The target is a nuclear transport factor 2 family protein from Ilumatobacter sp.

Target sequence: MGLNPAAPDPSGEVGGDLGVALAYVAALGGDDPAAVVELVGDDFRNEHHAELGSGCVGREEYARRLPGFFATFADRRYDVVEAAIGALVRPDPDPGRSAASDVGRGSDTGSDTGAVDGAEAGSEVVVRYRFGADVDGVRIDIPGVMWISVRDGRVARRLDCWDSLTFHRQTGTAPSP

Starting minibinder sequence: SGFDADDENFILSDEFFELLMEFLERRAERLEEARESGEISDEEYEWYMSWVENLMEWVEARR

The two are predicted to dock like this:
């Protein structure tokens, strides 16, 4: 646990989409719901325990739910243990450069290099974490994993899967029959 | 290698896939231990395991 550098380093060397995903996780552990909302897309889907419900559809509905999440889980911490990134199969064959900044935009066919750099290709990020919070006077500490889809520099979808048995044991609750 | 790029144009890297599946496999092992020890009932086991298995299937289908 002494490696809570899980807060992203603002260095900016992390690939853009991985950086977006990690910033989203850090914002969930912060104290400003608006910071979370700024990181998700308009048609954001939040899927939590896929079997437990349909999730949340849309940025506006998510914004309405976030204050309740922050109130229920006080003193939240997400400790990122590891992360991995995957990409869609058709990566741009022009690796690694912002074509706009190199090409010098001179009214050329600037979009001509213009296989869209990551604009149509998304990234998929998996984050393994430990989640700590105070819930009704009980401190929880549960492991989980998130699958985060990033599109156009924002989180488009999040699937969150955490150890619900450990959660139930720590809170003294059980699955609803 | 057997990936079907024509279908989804989406390939999980080995590291991405391994991280996700190892977590799910660890959850399954914990649930088996909990059932065998009597910590959870067979009904509770089925509830927890059903969506672990569903997610594993969903991930495998995207491979």
């Amino acid at each position: 646990m002494g490696l809570n550098p899980a807060a992203p380093d603002p260095s900016g060397e992390v690939g853009g989409d991985l950086g977006v995903a990690l910033a989203y996780v850090a914002a969930l552990g912060g104290d400003d719901p608006a910071a979370v909302v700024e990181l998700v897309g308009d048609d954001f889907r939040n899927e939590h325990h896929a079997e437990l419900g349909s999730g949340c559809v849309g940025r506006e509905e998510y914004a309405r739910r976030l204050p309740g999440f922050f109130a229920t889980f006080a003193d939240r911490r997400y400790d990122v243990v590891e992360a991995a990134i995957g990409a869609l199969v058709r990566p741009d064959p022009d690796p690694g450069r912002s074509a706009a900044s190199d090409v010098g935009r001179g009214s050329d066919t600037g979009s001509d290099t213009g296989a869209v750099d990551g604009a149509e290709a998304g990234s998929e990020v998996v984050v393994r974490y430990r989640f700590g919070a105070d819930v009704d006077g009980v401190r929880i500490d549960i492991p989980g994993v998130m699958w985060i889809s990033v599109r156009d520099g924002r989180v488009a979808r999040r699937l969150d899967c955490w150890d619900s048995l450990t959660f139930h044991r720590q809170t003294g609750t059980a699955p609803s029959p | 290698s057997g990936f079907d790029a024509d279908d989804e144009n989406f390939i999980l890297s080995d590291e991405f896939f391994e991280l996700l599946m190892e977590f799910l496999e660890r959850r399954a092992e914990r649930l088996e231990e909990a059932r065998e020890s009597g910590e959870i009932s067979d009904e509770e086991y089925e509830w927890y395991m059903s969506w672990v298995e569903n997610l594993m299937e969903w991930v495998e289908a995207r491979r």

All structures and effects described here come from computed predictions of the interface, not from measurements.

Step 1 makes the substitution F23S in the binder's second helix, and the modelled interface deteriorates. Phe23 lies against the target's Arg128, Pro143, Gly144 and Val145. Serine instead touches target Cys161, and the binder adopts a different pose. A small polar side chain probably cannot replace the broad surface that the ring lays over this patch. The starting sequence remains the working design.

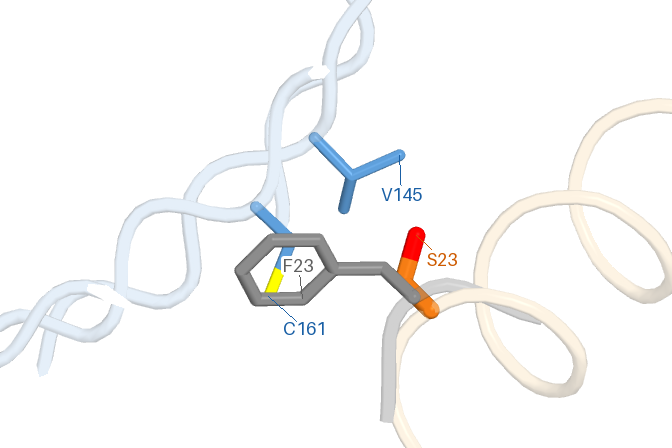
F23S near target Val145 and Cys161, with the old binder laid onto the new pose, the old side chain gray, the new one orange and target residues blue. The close-ups each come from a single predicted structure, whose polar contacts are dashed; the description keeps to bonds found in a majority of the models.

Step 2 combines F10L, R27Q and V52P, and is predicted to strengthen binding greatly. In a binder loop, Leu10 keeps phenylalanine's contact with target Glu124 and trades Leu88 for Val89. In the second helix, Gln27 still rests against target Asp163 but lacks arginine's salt bridge. Position 52, in the third helix, has no consistent target contact before or after. These modest changes do not explain so large a gain, and no single substitution can be credited. All three enter the working design.

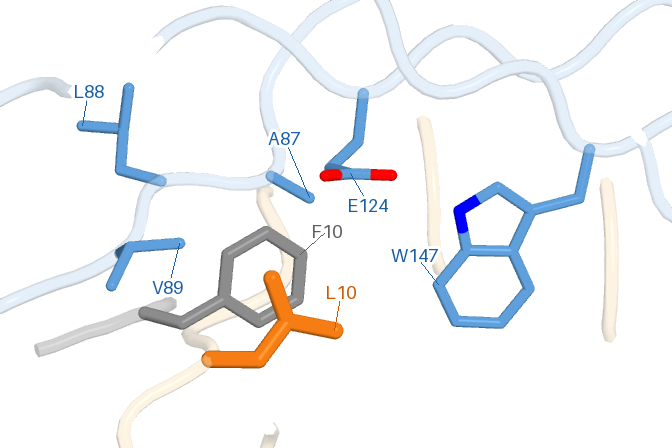
F10L beside target Leu88, Val89, Glu124 and Trp147.

Step 3 introduces F16T in the second helix, and the modelled interface improves. Phe16 contacts the target's Glu124, Val125, Val126 and Trp147, whereas threonine keeps Val126 and meets Ala84 and Ile85 on another strand. The binder's Leu12 now reaches target Glu124. A compact, branched side chain may let the helix sit more comfortably on the sheet than a bulky ring does. Thr16 is carried forward.

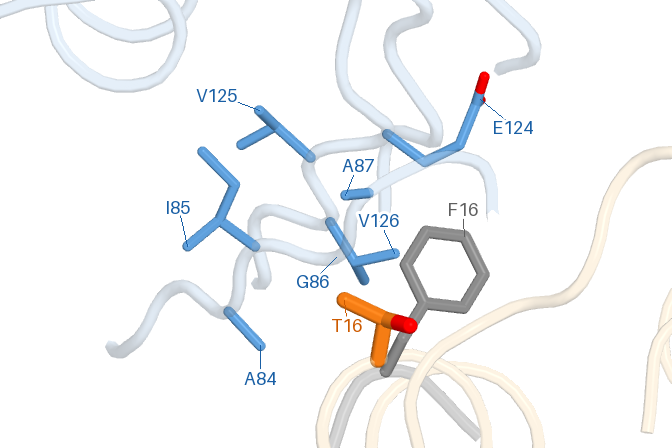
F16T among target Ala84, Ile85, Glu124, Val125 and Val126.

With P52N and V59I, both in the third helix, step 4 ranks far lower. In the current working design, Pro52 touches target Cys161 and Val59 touches target Trp147, but neither replacement holds a steady contact. The binder's Tyr48 also loses its hydrogen bond to target His168. The pair seems to disturb the seating of the helix, although their separate shares are unknown. Neither is kept.

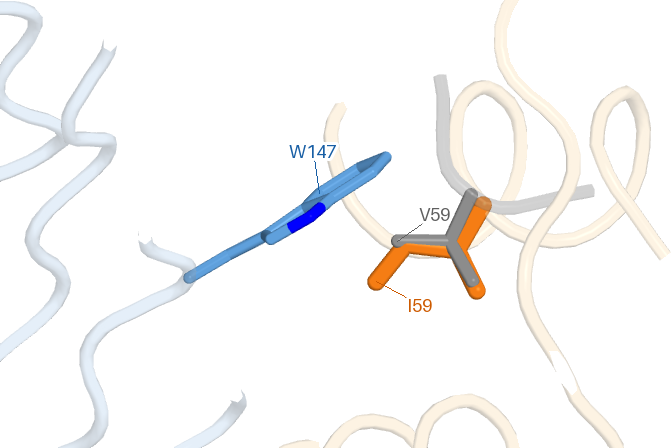
V59I beside target Trp147.

Step 5 applies N9G, W51R and W58F, which together are expected to hurt. The binder's Trp51 lies against target Glu47, His48, His49, Leu159 and Cys161, and hydrogen bonds to the backbone of Asp160. Arginine instead touches target Ala50, bonds to the His49 backbone and forms a salt bridge with Glu51. Position 58 switches from target Leu159 to Trp147, while position 9 only grazes the target in either form. The new polar contacts plausibly fail to repay the loss of Trp51's broad ring, though that substitution is not isolated. The working design stands.

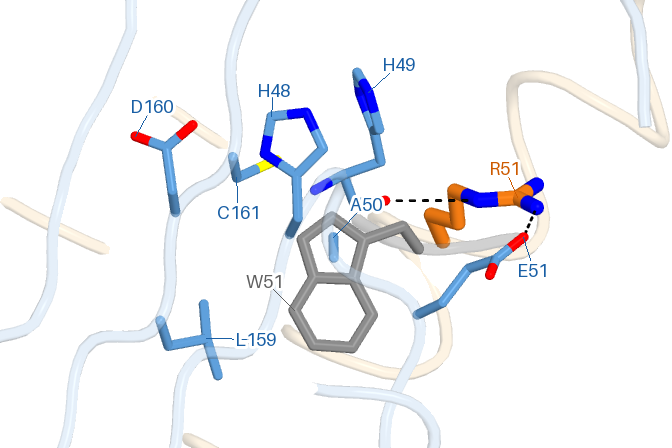
W51R with target His48, His49, Glu51, Leu159, Asp160 and Cys161.

Step 6 brings Q27S, L31G and E39W, and is predicted to weaken binding. Ser27 no longer reaches target Asp163, and Gly31 retains little of leucine's contact with target Leu165. In the binder loop that follows, Trp39 leans on target Leu165 and Arg169 but cannot make glutamate's salt bridge to that arginine. Lost packing, lost charge pairing and glycine's tendency to loosen a helix could each contribute. The substitutions are dropped.

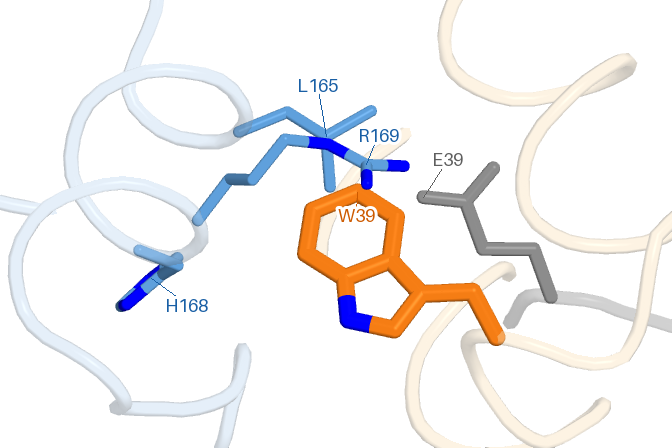
E39W near target Leu165, His168 and Arg169.

Step 7 pairs S1D with I11P, and the design ranks higher. Ser1 has no regular partner, while Asp1 touches target Asp43 despite their like charges. Ile11 sits against target Val89 in the working design, but Pro11 only brushes Leu88. Neither local change looks favorable, so the benefit may arise nearby: binder Phe3 gains contacts with target Arg151 and Ala156, and binder Asp7 forms a salt bridge with target Arg90. Proline's restricted backbone might help arrange this segment, but the two effects cannot be separated. Both substitutions join the working design.

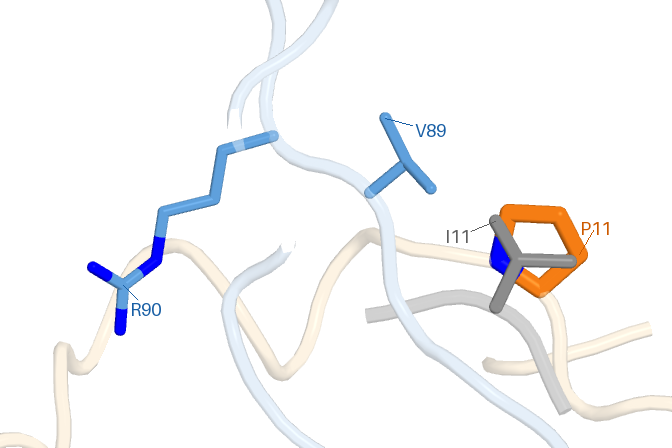
I11P near target Val89 and Arg90.

Step 8, L19I in the second helix, leaves the ranking essentially unchanged. Leucine contacts the target's Glu82, Ala83, Val126 and Arg128, and isoleucine retains Glu82 and Val126. A hydrophobic side chain of the same size apparently serves even with different branching. The working design keeps Leu19.

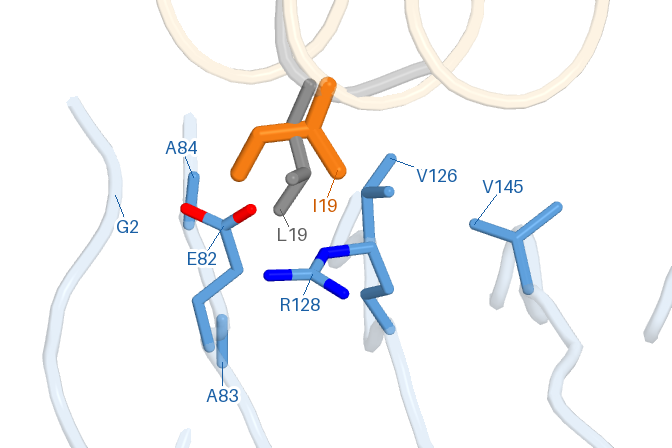
L19I against target Glu82, Ala83, Val126 and Arg128.

In step 9, D4W, L20V and E44D make the modelled interface deteriorate sharply. Asp4 only skims target Arg90, whereas Trp4 lies on target Trp147 and Leu159 and hydrogen bonds to Glu47. Val20 keeps leucine's contacts with target Val145 and Trp147 but loses Val126, and Asp44 meets target Pro175 more fully than glutamate does. The pose shifts, and binder Phe3 leaves target Arg151 and Ala156. The tryptophan's new contacts may come at the expense of the overall fit, or the shorter Val20 may be responsible. None of the three is retained.

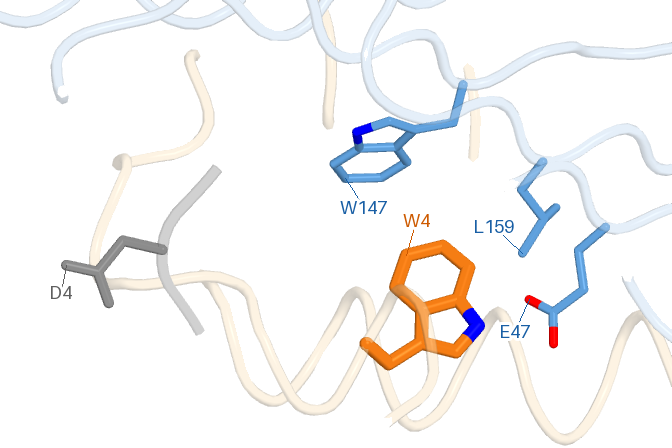
D4W with target Glu47, Trp147 and Leu159, the old binder laid onto the new pose.

Step 10 makes D1M, F23V and R30H, and the variant ranks lower. Met1 leaves target Asp43, removing a like-charge approach. Val23 holds target Arg128 and Val145 but loses the ring's contacts with Pro143, Gly144 and Cys161. Binder Arg30 forms a salt bridge with target Asp163, touches Leu165 and hydrogen bonds to Thr166, whereas histidine offers only a hydrogen bond to Asp163. The pose moves, and new contacts, including a salt bridge from binder Glu22 to target Arg128, apparently do not compensate. The working design is unchanged.

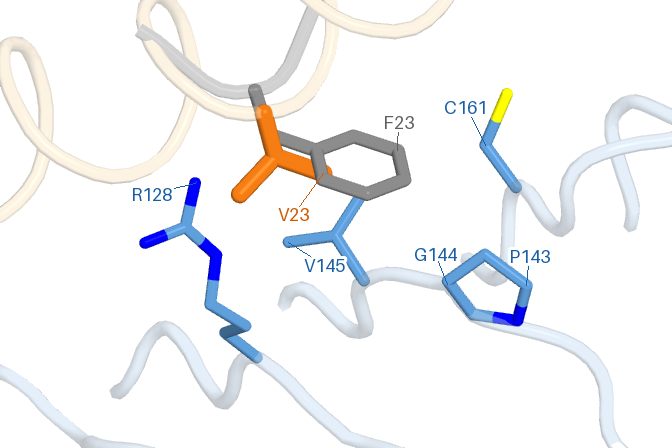
F23V over target Arg128, Pro143, Gly144, Val145 and Cys161.

Step 11 combines F23V with D4W and R62W, a set that is expected to hurt. Val23 again covers only target Arg128 and Val145, and this time Trp4 finds no stable partner. At the end of the third helix, Trp62 loses both arginine's salt bridge to target Glu124 and its contact with Trp147. The result is consistent with a need for a ring at position 23, although the loss at position 62 could matter too. The set is discarded.

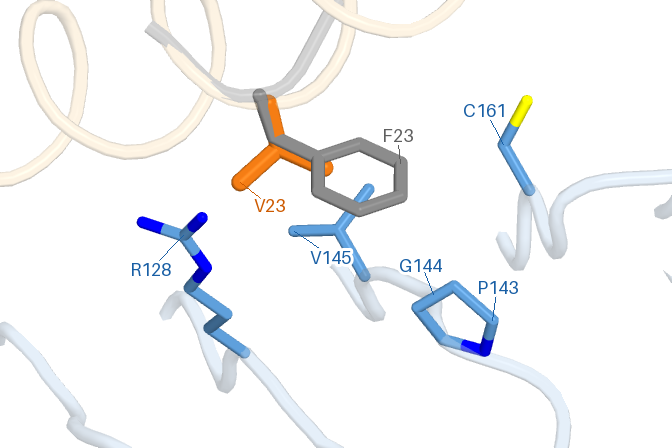
F23V beside target Arg128, Cys161 and the stretch from Pro143 to Val145.

Step 12 places L19N and R30P in the second helix, and is predicted to weaken binding severely. The variant cannot be placed reliably on the target, so its contacts are unknown. Asparagine puts a polar amide where leucine meets target Ala83 and Val126. Proline removes the side chain that pairs with target Asp163 and, lacking a backbone amide hydrogen, may break the helix. Either could be damaging, and neither is kept.

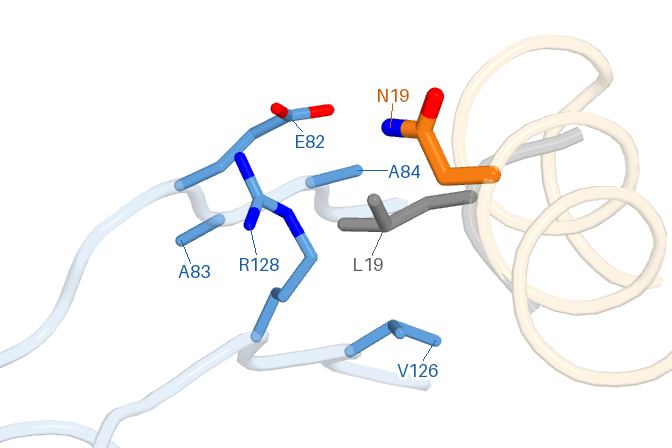
L19N near target Glu82, Ala83, Val126 and Arg128, with the variant laid onto the earlier design's pose.

Step 13 introduces Q27V and R30K, and the modelled interface holds about level. Val27 gives up glutamine's contact with target Asp163. Lys30 reproduces arginine's interactions with target Asp163, Leu165 and Thr166, although it comes near the positive Arg169. This suggests that either long cationic side chain can serve at position 30 and that the Gln27 contact is dispensable. The working design retains Gln27 and Arg30.

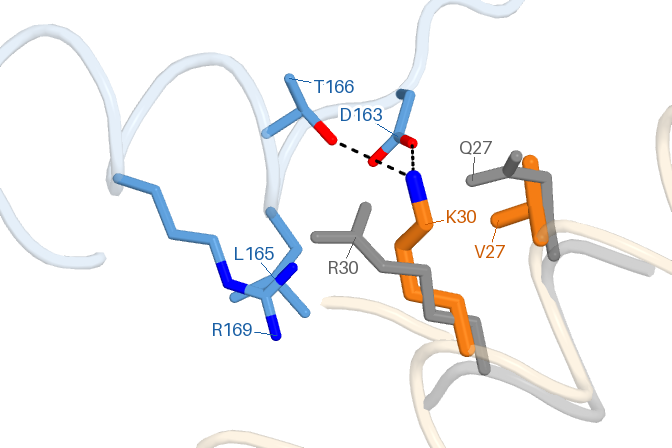
R30K and Q27V facing target Asp163, Leu165, Thr166 and Arg169.

D4S, in step 14, is expected neither to help nor to hurt. Aspartate and serine both make only glancing contact with target Arg90, so this loop side chain probably contributes little. Binder Phe3 loses its contact with target Ala156 at no evident cost. Asp4 stays.

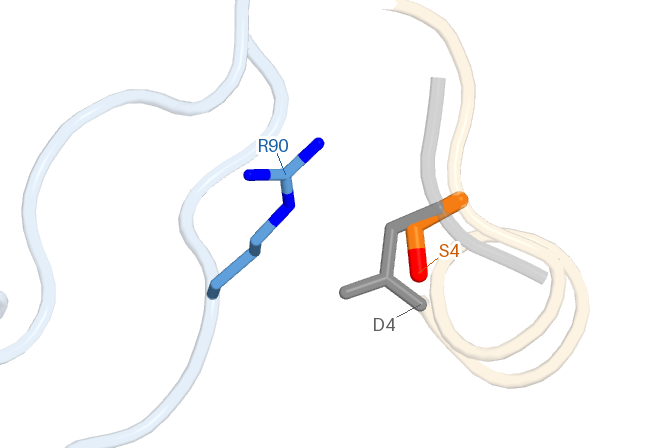
D4S beside target Arg90.

Step 15 makes L19Q alone, and the design ranks far lower. Leucine's seat on target Glu82, Ala83, Val126 and Arg128 gives way to a model with no dependable pose. Since isoleucine is tolerated here, polarity is a likely cause: an amide is costly to bury without hydrogen bond partners. The same reasoning fits the asparagine of step 12. Leu19 remains in the working design.

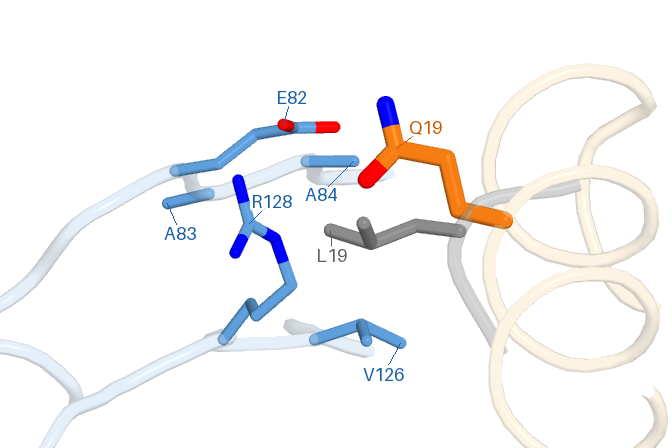
L19Q near target Glu82, Ala83, Val126 and Arg128, with the variant superimposed on the earlier design's pose.

Step 16 combines L19M, L20A and F23Y, and the modelled interface deteriorates greatly. Met19 loses target Arg128 but adds Ala84 and Val127. Tyr23 keeps most of phenylalanine's contacts and hydrogen bonds to the backbone of target Pro143, though it loses Cys161. Ala20 retains only target Trp147, giving up Val126 and Val145. The salt bridges of binder Asp7 and Glu8 are also rearranged or lost. A packing gap at position 20 would agree with step 9, but neither step isolates that substitution. All three are left out.

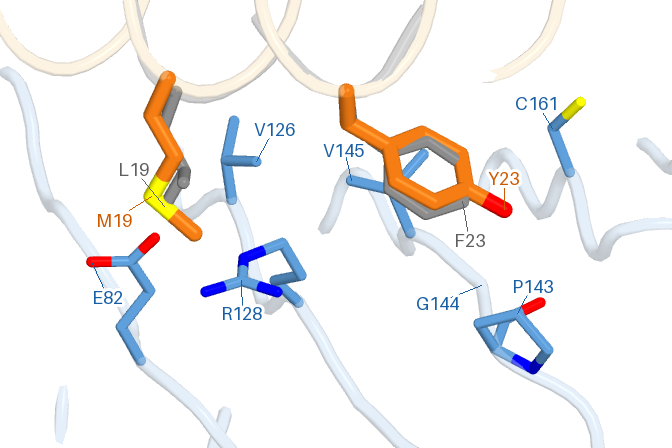
F23Y and L19M with target Glu82, Val126, Arg128, Pro143 and Val145.

The best design overall is the working design from step 7, carrying S1D, F10L, I11P, F16T, R27Q and V52P. It ranks far higher than the start, and its interface is predicted with confidence.

Final sequence: DGFDADDENLPLSDETFELLMEFLERQAERLEEARESGEISDEEYEWYMSWPENLMEWVEARR

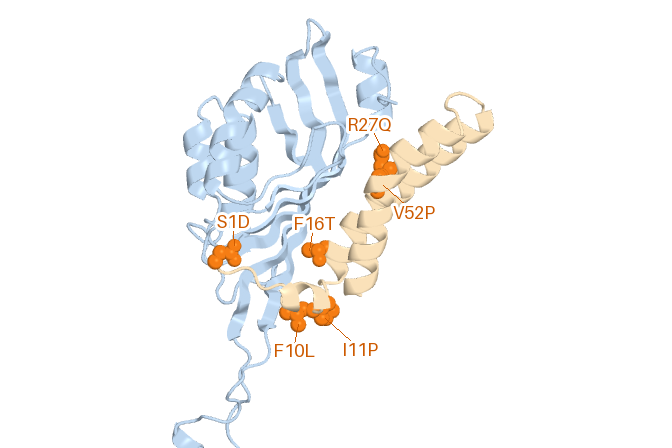
The whole final complex, with the target pale blue, the binder pale orange and side chains that differ from the start as orange spheres.

The predictions favor a binder whose second helix lays a hydrophobic face on the target's strands around Val126, Val145 and Trp147. Single substitutions give the clearest evidence: compact threonine over phenylalanine at position 16, leucine or isoleucine at 19, and phenylalanine over serine at 23. Combined substitutions suggest keeping leucine at 20 and, in the third helix, Trp51, Pro52 and Val59, with binder Tyr48 held against target His168.

Around this core, the favored models pair opposite charges. Binder Arg30, for which lysine appears able to stand in, meets target Asp163. Binder Glu39 meets target Arg169, binder Arg62 meets target Glu124, and the binder's Asp7 and Glu8 face the target's Arg90, Arg151 and Arg157. Binder positions 4 and 27 appear more forgiving, accepting serine and valine respectively.

The predictions disfavor polar amides at position 19 and small side chains at 23. Less certainly, because these arrive with other substitutions, they also disfavor shortening Leu20, proline at 30, glycine at 31, arginine at 51, and tryptophan at 4 or in place of the charged residues at 39 and 62.